User: An arginine stands among the strands of this site, with glutamates nearby. The target is a carboxypeptidase regulatory-like domain-containing protein from Planctomycetia.

Target sequence: MHKQLFVLLLLASLGCAPSAGGPPLITTKGTVTWNGAPLEEGRILFRETAGDKRAYSALIEKGNFTIETTAGNMRVEITASRLIPGKFDTSNITPEPMGEMYIPEKYNSLSELTHDVAKGAPDPAFALTE

Starting minibinder, 81 residues: MLIKFPKLTDEQLRRVVEYFKENYEMLEESPTPEGRPIVLKIKKDDIIYELSIAQKNTLFVERKTEGTNKIYDIIKKILKQ

In silico complex, binder last:
């Protein structure tokens, strides 16, 4: 009756060796609003404030983003453009629609937004206003 | 202006990064831990651009200073190769 337990113990000991993996990446899911409504489309950057100063980029869609980064404190930049109805750039042979940057500089080039990335950290919510 | 090129192939992204590293002044490069570039700040003709790579092989391009959007036509040409 005990011989089958012996075989199981041998397999378990062989399978316990740790395997080396790549760098640890942590998934952050969060939200972005603009004047109380979901930001329809934009870009969010996370920039490490210390260490190697790595940067990460993600798409914002319907007020939601998902970004994979290393752990640590991140400076956050949020940028979006919208098309200006009926306006085109005619400096090239083919006219192209004109866009405008409408998120204030205080949320991108001058941003003081931060988030601490850690396993189990609360999901961030960025509420942007004029 | 922020411009988006979605759903690029890994080869298209590699060609874009390689072209701008060779032909533009590199002000900043912020790779992943695996060493792939994610954010590039580049300069040519006194115009500064920021390129960033997001999920689903999405390339964002932002002109940071006043200037033309010539970089947009350059990227379109690279993507057709």
């Amino acid at each position: 009756m005990h011989k089958q337990l012996f075989v199981l113990l041998l397999l378990a000991s062989l399978g316990c060796a740790p395997s080396a993996g790549g760098p640890p990446l942590i998934t952050t899911k969060g939200t972005v609003t603009w004047n109380g409504a979901p930001l329809e489309e934009g870009r969010i950057l996370f920039r490490e404030t210390a260490g190697d100063k790595r940067a990460y980029s993600a798409l914002i869609e319907k007020g939601n983003f998902t970004i994979e980064t290393t752990a640590g404190n991140m400076r956050v930049e949020i940028t979006a453009s919208r098309l200006i109805p009926g306006k085109f750039d005619t400096s090239n042979i083919t006219p192209e629609p004109m866009g405008e940057m409408y998120i204030p500089e205080k949320y991108n080039s001058l941003s003081e937004l931060t988030h601490d990335v850690a396993k189990g950290a609360p999901d961030p919510a960025f509420a942007l206003t004029e | 202006m922020l411009i988006k090129f979605p759903k690029l192939t890994d080869e298209q992204l590699r060609r874009v990064v390689e072209y701008f590293k060779e032909n533009y002044e590199m002000l900043e490069e912020s790779p992943t831990p695996e060493g792939r570039p994610i954010v590039l700040k580049i300069k040519k003709d006194d115009i500064i651009y920021e390129l960033s790579i997001a999920q689903k092989n999405t390339l964002f391009v932002e002109r940071k200073t006043e200037g033309t959007n010539k970089i947009y036509d350059i990227i379109k040409k690279i993507l057709k190769q």

How does the binder meet that arginine?

Expert: Its E50 and E62 form salt bridges with the arginine, the target's R43, while its L2 and F60 rest against it. Every structure and binding effect here is computed rather than measured. Each step is compared with the running best, initially the starting design.

User: How would you describe the impact of the replacement E62→K on binding?

Expert: Negligible, by the prediction. On the binder's fifth strand, a salt bridge to the target's R43 becomes a like-charge encounter. Lysine keeps the contact with the target's M101 and adds T79, which may compensate. E62 stays.

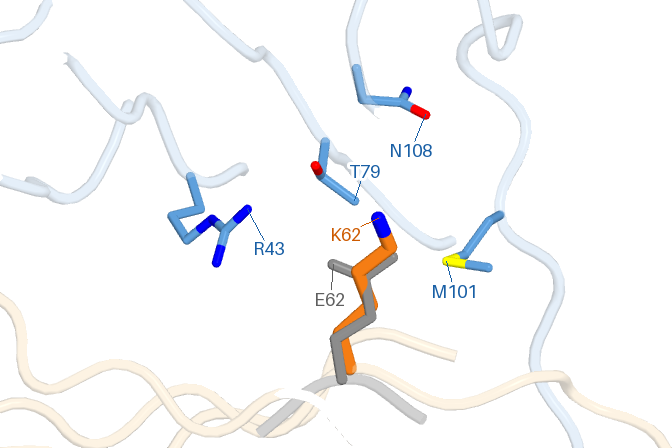
E62→K near the target's R43, T79 and M101, with the old side chain gray, the new one orange and target residues blue. These views use one predicted model apiece and draw its polar contacts as dashes; a bond that most other predictions lack is treated as absent in the text.

User: Does P33→G with I38→A improve binding, or is it a liability?

Expert: It improves predicted binding, and both carry forward. Loop residue 33 eases away from the target's R54, while the smaller strand residue 38 settles against its A55. The binder's P31 gains backbone hydrogen bonding with A55. Less bulk may allow a closer approach, but neither replacement is isolated.

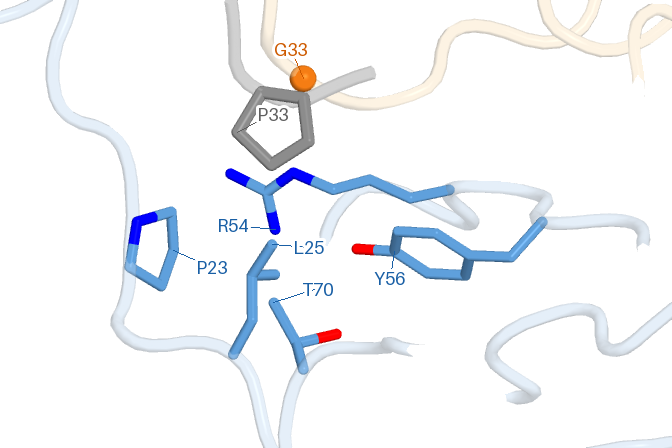
P33→G near the target's R54 and Y56.

User: True or false: with P6→R, the binder no longer binds as well as the running best.

Expert: False; it is predicted to bind better, and R6 is kept. The loop proline has no lasting target contact. Arginine lies along the target's L59 and forms a salt bridge with E61, so its long stem and charged tip both seem useful.

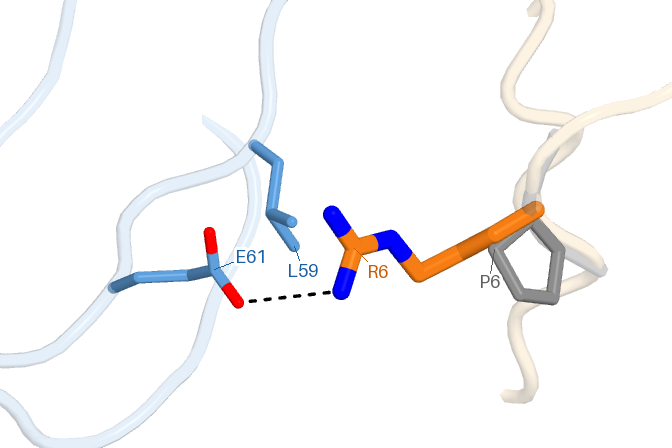
P6→R beside the target's L59 and E61.

User: Do A38→L, I53→V, F60→W and Y72→A together reduce binding?

Expert: Yes, the predicted reduction is large, and all are discarded. L38 reaches beyond the target's A55 to L45 and S57, V53 hydrogen-bonds to S57 through its backbone, and W60 keeps phenylalanine's partners. A72 loses faint contact with the target's N92 and E96. The binder repositions, and its M1 and L2 lose contacts. Added bulk may be responsible, but no single replacement can be blamed.

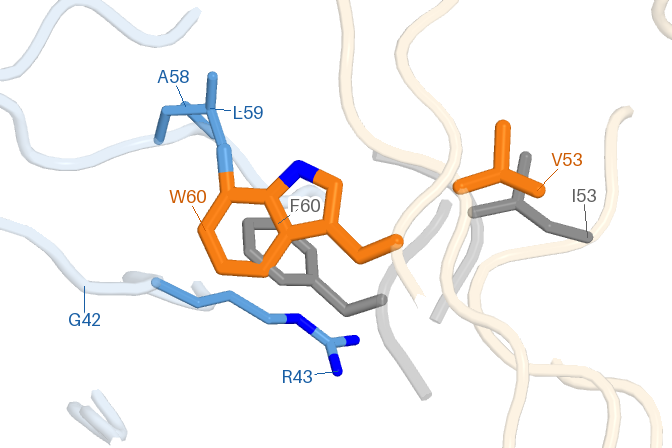
F60→W and I53→V near the target's G42, R43, A58 and L59.

User: What is the impact of K64→V with Y72→K?

Expert: Strongly negative in the prediction, so neither is kept. Loop position 64 has no stable target contact before or after, and helix position 72 loses its light touch on the target's N92 and E96. Those contacts hardly explain so large a drop.

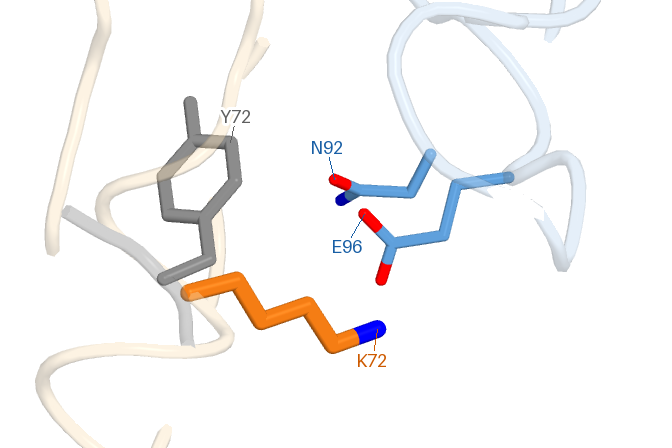
Y72→K near the target's N92 and E96.

User: Is E66→P an improvement or a liability?

Expert: A predicted liability, so E66 stays. Proline meets the target's D89, where glutamate has no lasting contact, but the binder sits differently and its M1 and L2 trade partners. A stiffer loop may force that rearrangement.

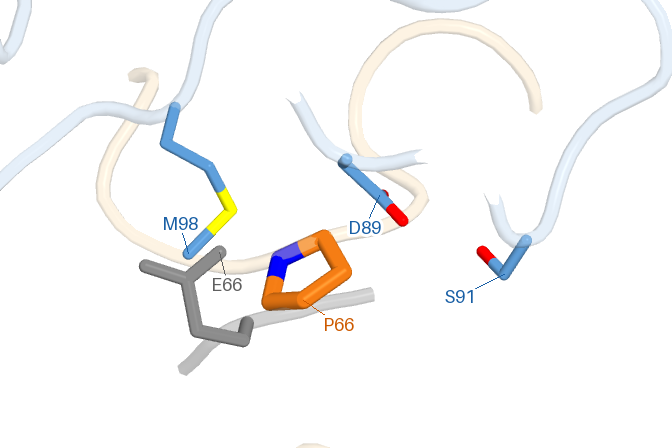
E66→P near the target's D89, S91 and M98, with the old binder laid onto the new pose.

User: True or false: with K64→V alone, the binder falls behind the running best.

Expert: True, it is predicted to bind less well and is set aside. Valine gains contact with the target's M101, but the binder moves, and its L2 loses M101 and S81. The drop is smaller than with Y72→K included, suggesting that replacement adds harm.

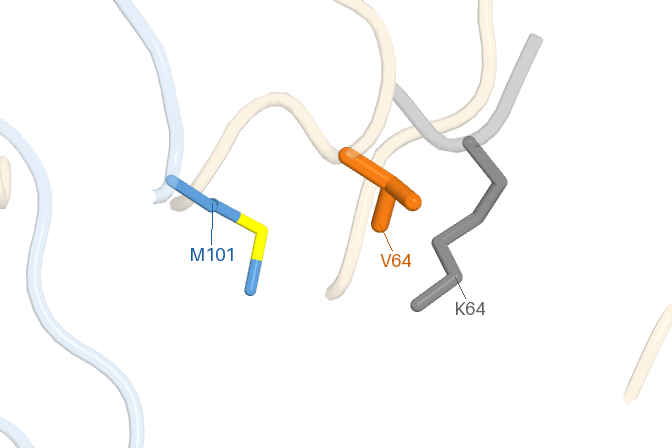
K64→V beside the target's M101.

User: Does N69→G reduce binding?

Expert: No, predicted binding holds, though N69 is retained. In the binder's second helix, asparagine hydrogen-bonds with the target's D89 and, through the backbone, N92. Glycine only grazes N92. These bonds seem dispensable, perhaps because water can replace them.

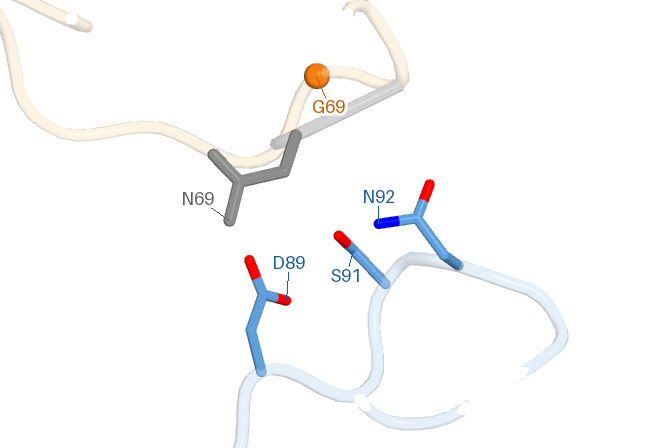
N69→G near the target's D89, S91 and N92.

User: How would you describe the impact of A54→P with K70→Q?

Expert: Very negative, according to the prediction; both are dropped. On the fourth strand, proline extends alanine's contact with the target's S57 to A58 and L59, while helix residue 70 loses backbone bonding to N92. The binder shifts, and its Q55 loses backbone pairing with S57. Proline lacks an amide hydrogen and may distort the strand, though its effect is not isolated.

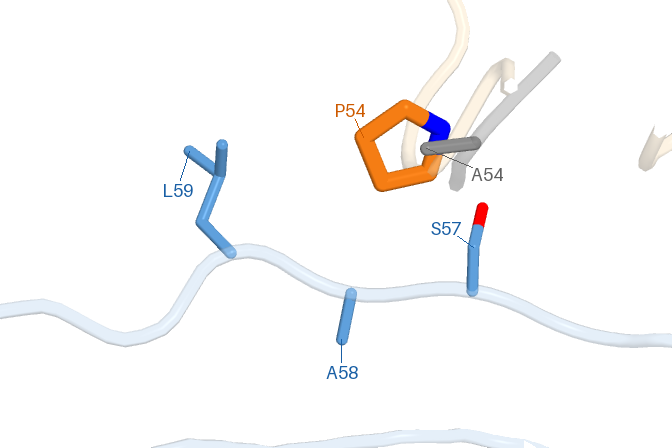
A54→P beside the target's S57, A58 and L59.

User: Does E50→Y help binding, or hurt it?

Expert: It hurts predicted binding badly, so E50 stays. This fourth-strand glutamate forms a salt bridge with the target's R43, whereas tyrosine finds no lasting partner and the binder changes position. The charge pair probably anchors the interface, especially as the running best already lacks E62's bridge to R43.

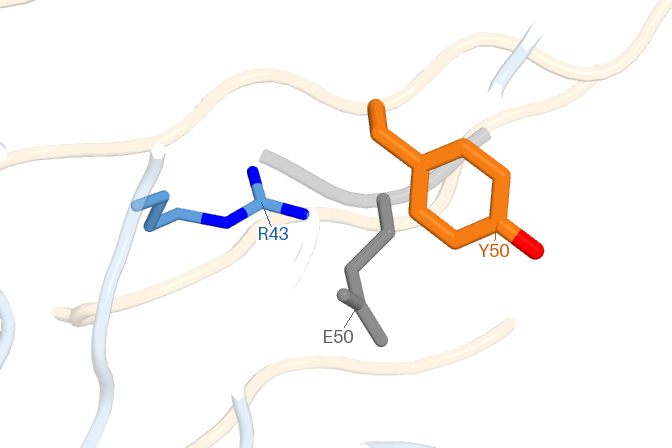
E50→Y near the target's R43.

User: True or false: with D73→S, the binder no longer matches the running best.

Expert: False; it is expected to bind about as well, and D73 remains. Serine gives up this helix position's contact with the target's N92 but also removes a negative charge near E96. The binder's K76 loses its bridge to E96 too. These effects may cancel.

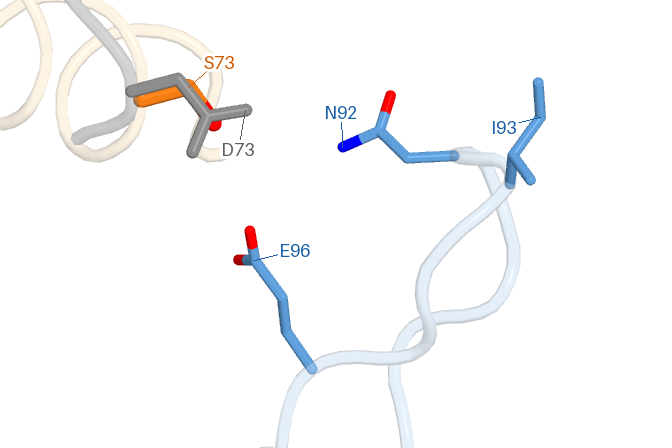
D73→S near the target's N92 and E96.

User: Does R63→K weaken binding?

Expert: No, computed binding holds, and the running best is unchanged. The loop arginine only brushes the target's D89, and lysine makes no consistent contact, so there seems little to lose.

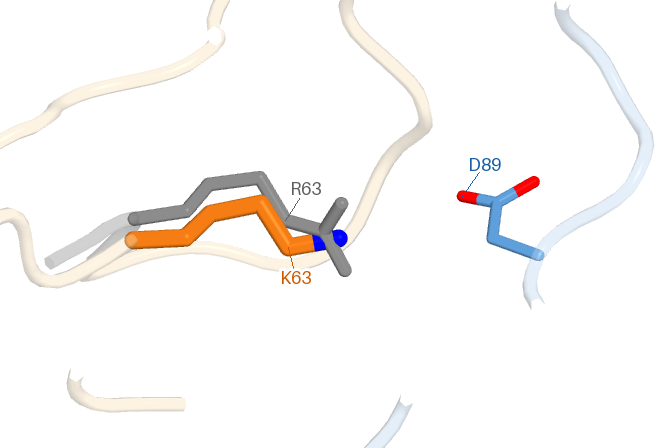
R63→K near the target's D89.

User: What impact does A54→D have?

Expert: A negative one, the prediction says, so alanine stays. Aspartate keeps contact with the target's S57 and adds a backbone hydrogen bond there. However, the binder's neighboring Q55 loses its hold on the target's S57, I67 and E68. As with proline, disturbing Q55 may be the cost.

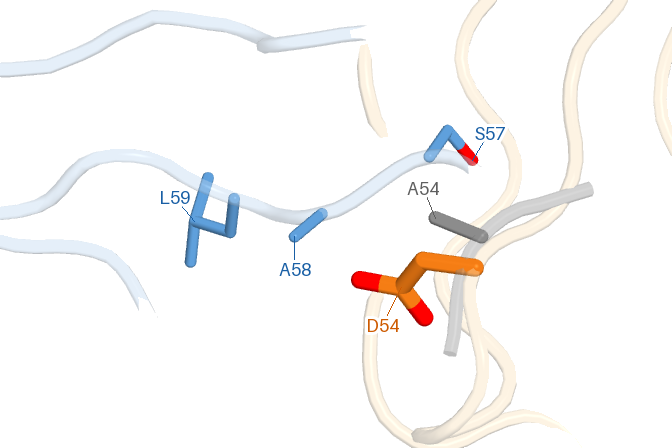
A54→D beside the target's S57, A58 and L59.

User: Does M1→F improve binding, or is it a liability?

Expert: It is a predicted liability, and M1 remains. At the binder's tip, phenylalanine keeps methionine's contact with the target's G99 and adds M98. Elsewhere, the binder's E50 comes near the target's like-charged E77, but the contacts offer no clear explanation.

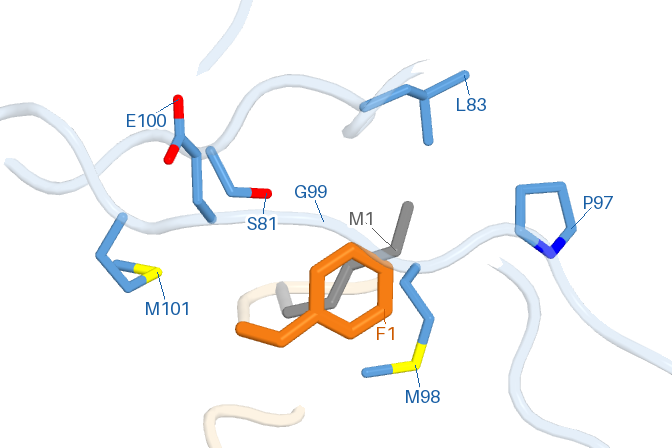
M1→F near the target's M98 and G99.

User: True or false: with P31→K, R36→K, F60→M and K64→V, the binder binds less well than the running best.

Expert: False; predicted binding improves, and all carry forward. Strand residue 31 keeps its backbone pairing with the target's A55, and loop residue 36 stays out of contact. Flexible M60 holds the target's R43 and L59 but leaves G42. The binder resettles, with V64 against the target's G99 and E100, and E28 regaining a salt bridge to R47. Since K64→V alone fares worse, its effect seems to depend on the accompanying replacements.

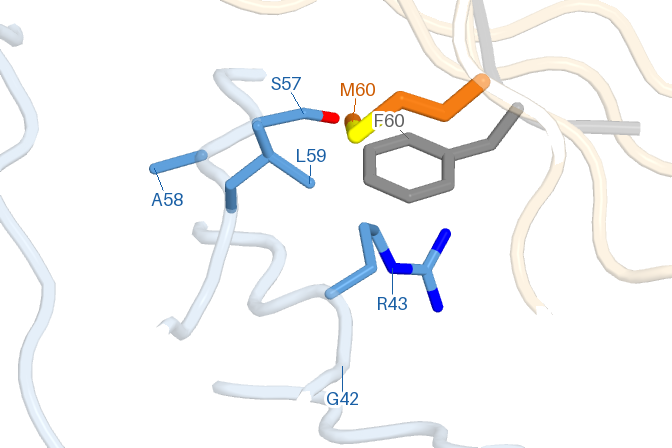
F60→M near the target's G42, R43 and L59.

User: Does R6→Q with E28→R reduce binding?

Expert: No, modelled binding holds, but neither is adopted. Q6 loses the salt bridge to the target's E61, and on the second strand R28 swaps a bridge to R47 for like-charge contact. The binder's K4 picks up E61, which may compensate.

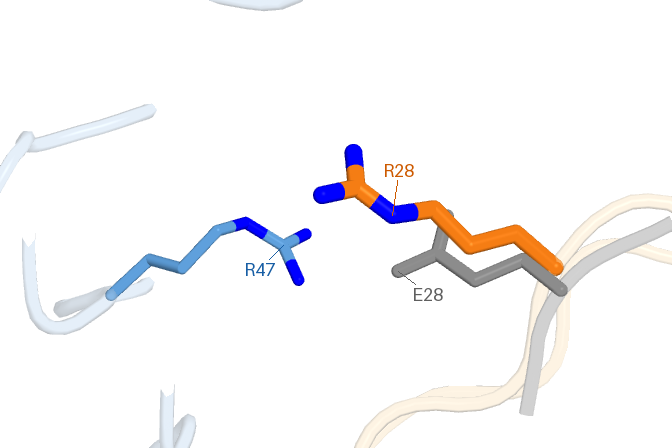
E28→R beside the target's R47.

User: Which design is best overall?

Expert: The one carrying P6→R, P31→K, P33→G, R36→K, I38→A, F60→M and K64→V. It is predicted to bind far better than the start, with a confidently modelled interface.

Final sequence: MLIKFRKLTDEQLRRVVEYFKENYEMLEESKTGEGKPAVLKIKKDDIIYELSIAQKNTLMVERVTEGTNKIYDIIKKILKQ

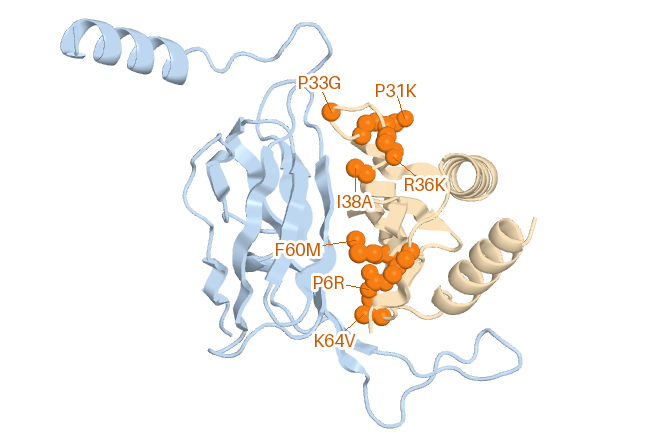
The final complex, with the target pale blue, the binder pale orange and side chains that differ from the start as orange spheres.

User: What does this target want from a binder?

Expert: The predictions favor an acid at binder position 50, facing the target's R43 and R47, and a positive side chain within reach of its E61, from position 6 or perhaps 4. They favor small residues at 33 and 38, tested only together, alongside backbone pairing from 31 to the target's A55. Alanine suits 54, and methionine suits 1. Methionine at 60, against the target's R43 and L59, and valine at 64, by G99 and E100, are favored as part of a combination. Positions 28, 62, 63, 69 and 73 tolerate the replacements tried.

The predictions argue against an aromatic residue at 1 or 50, aspartate at 54 and proline at 66. They also counsel caution with proline at 54, extra bulk at 38 and 60, and removing Y72, although those appear only in combined steps.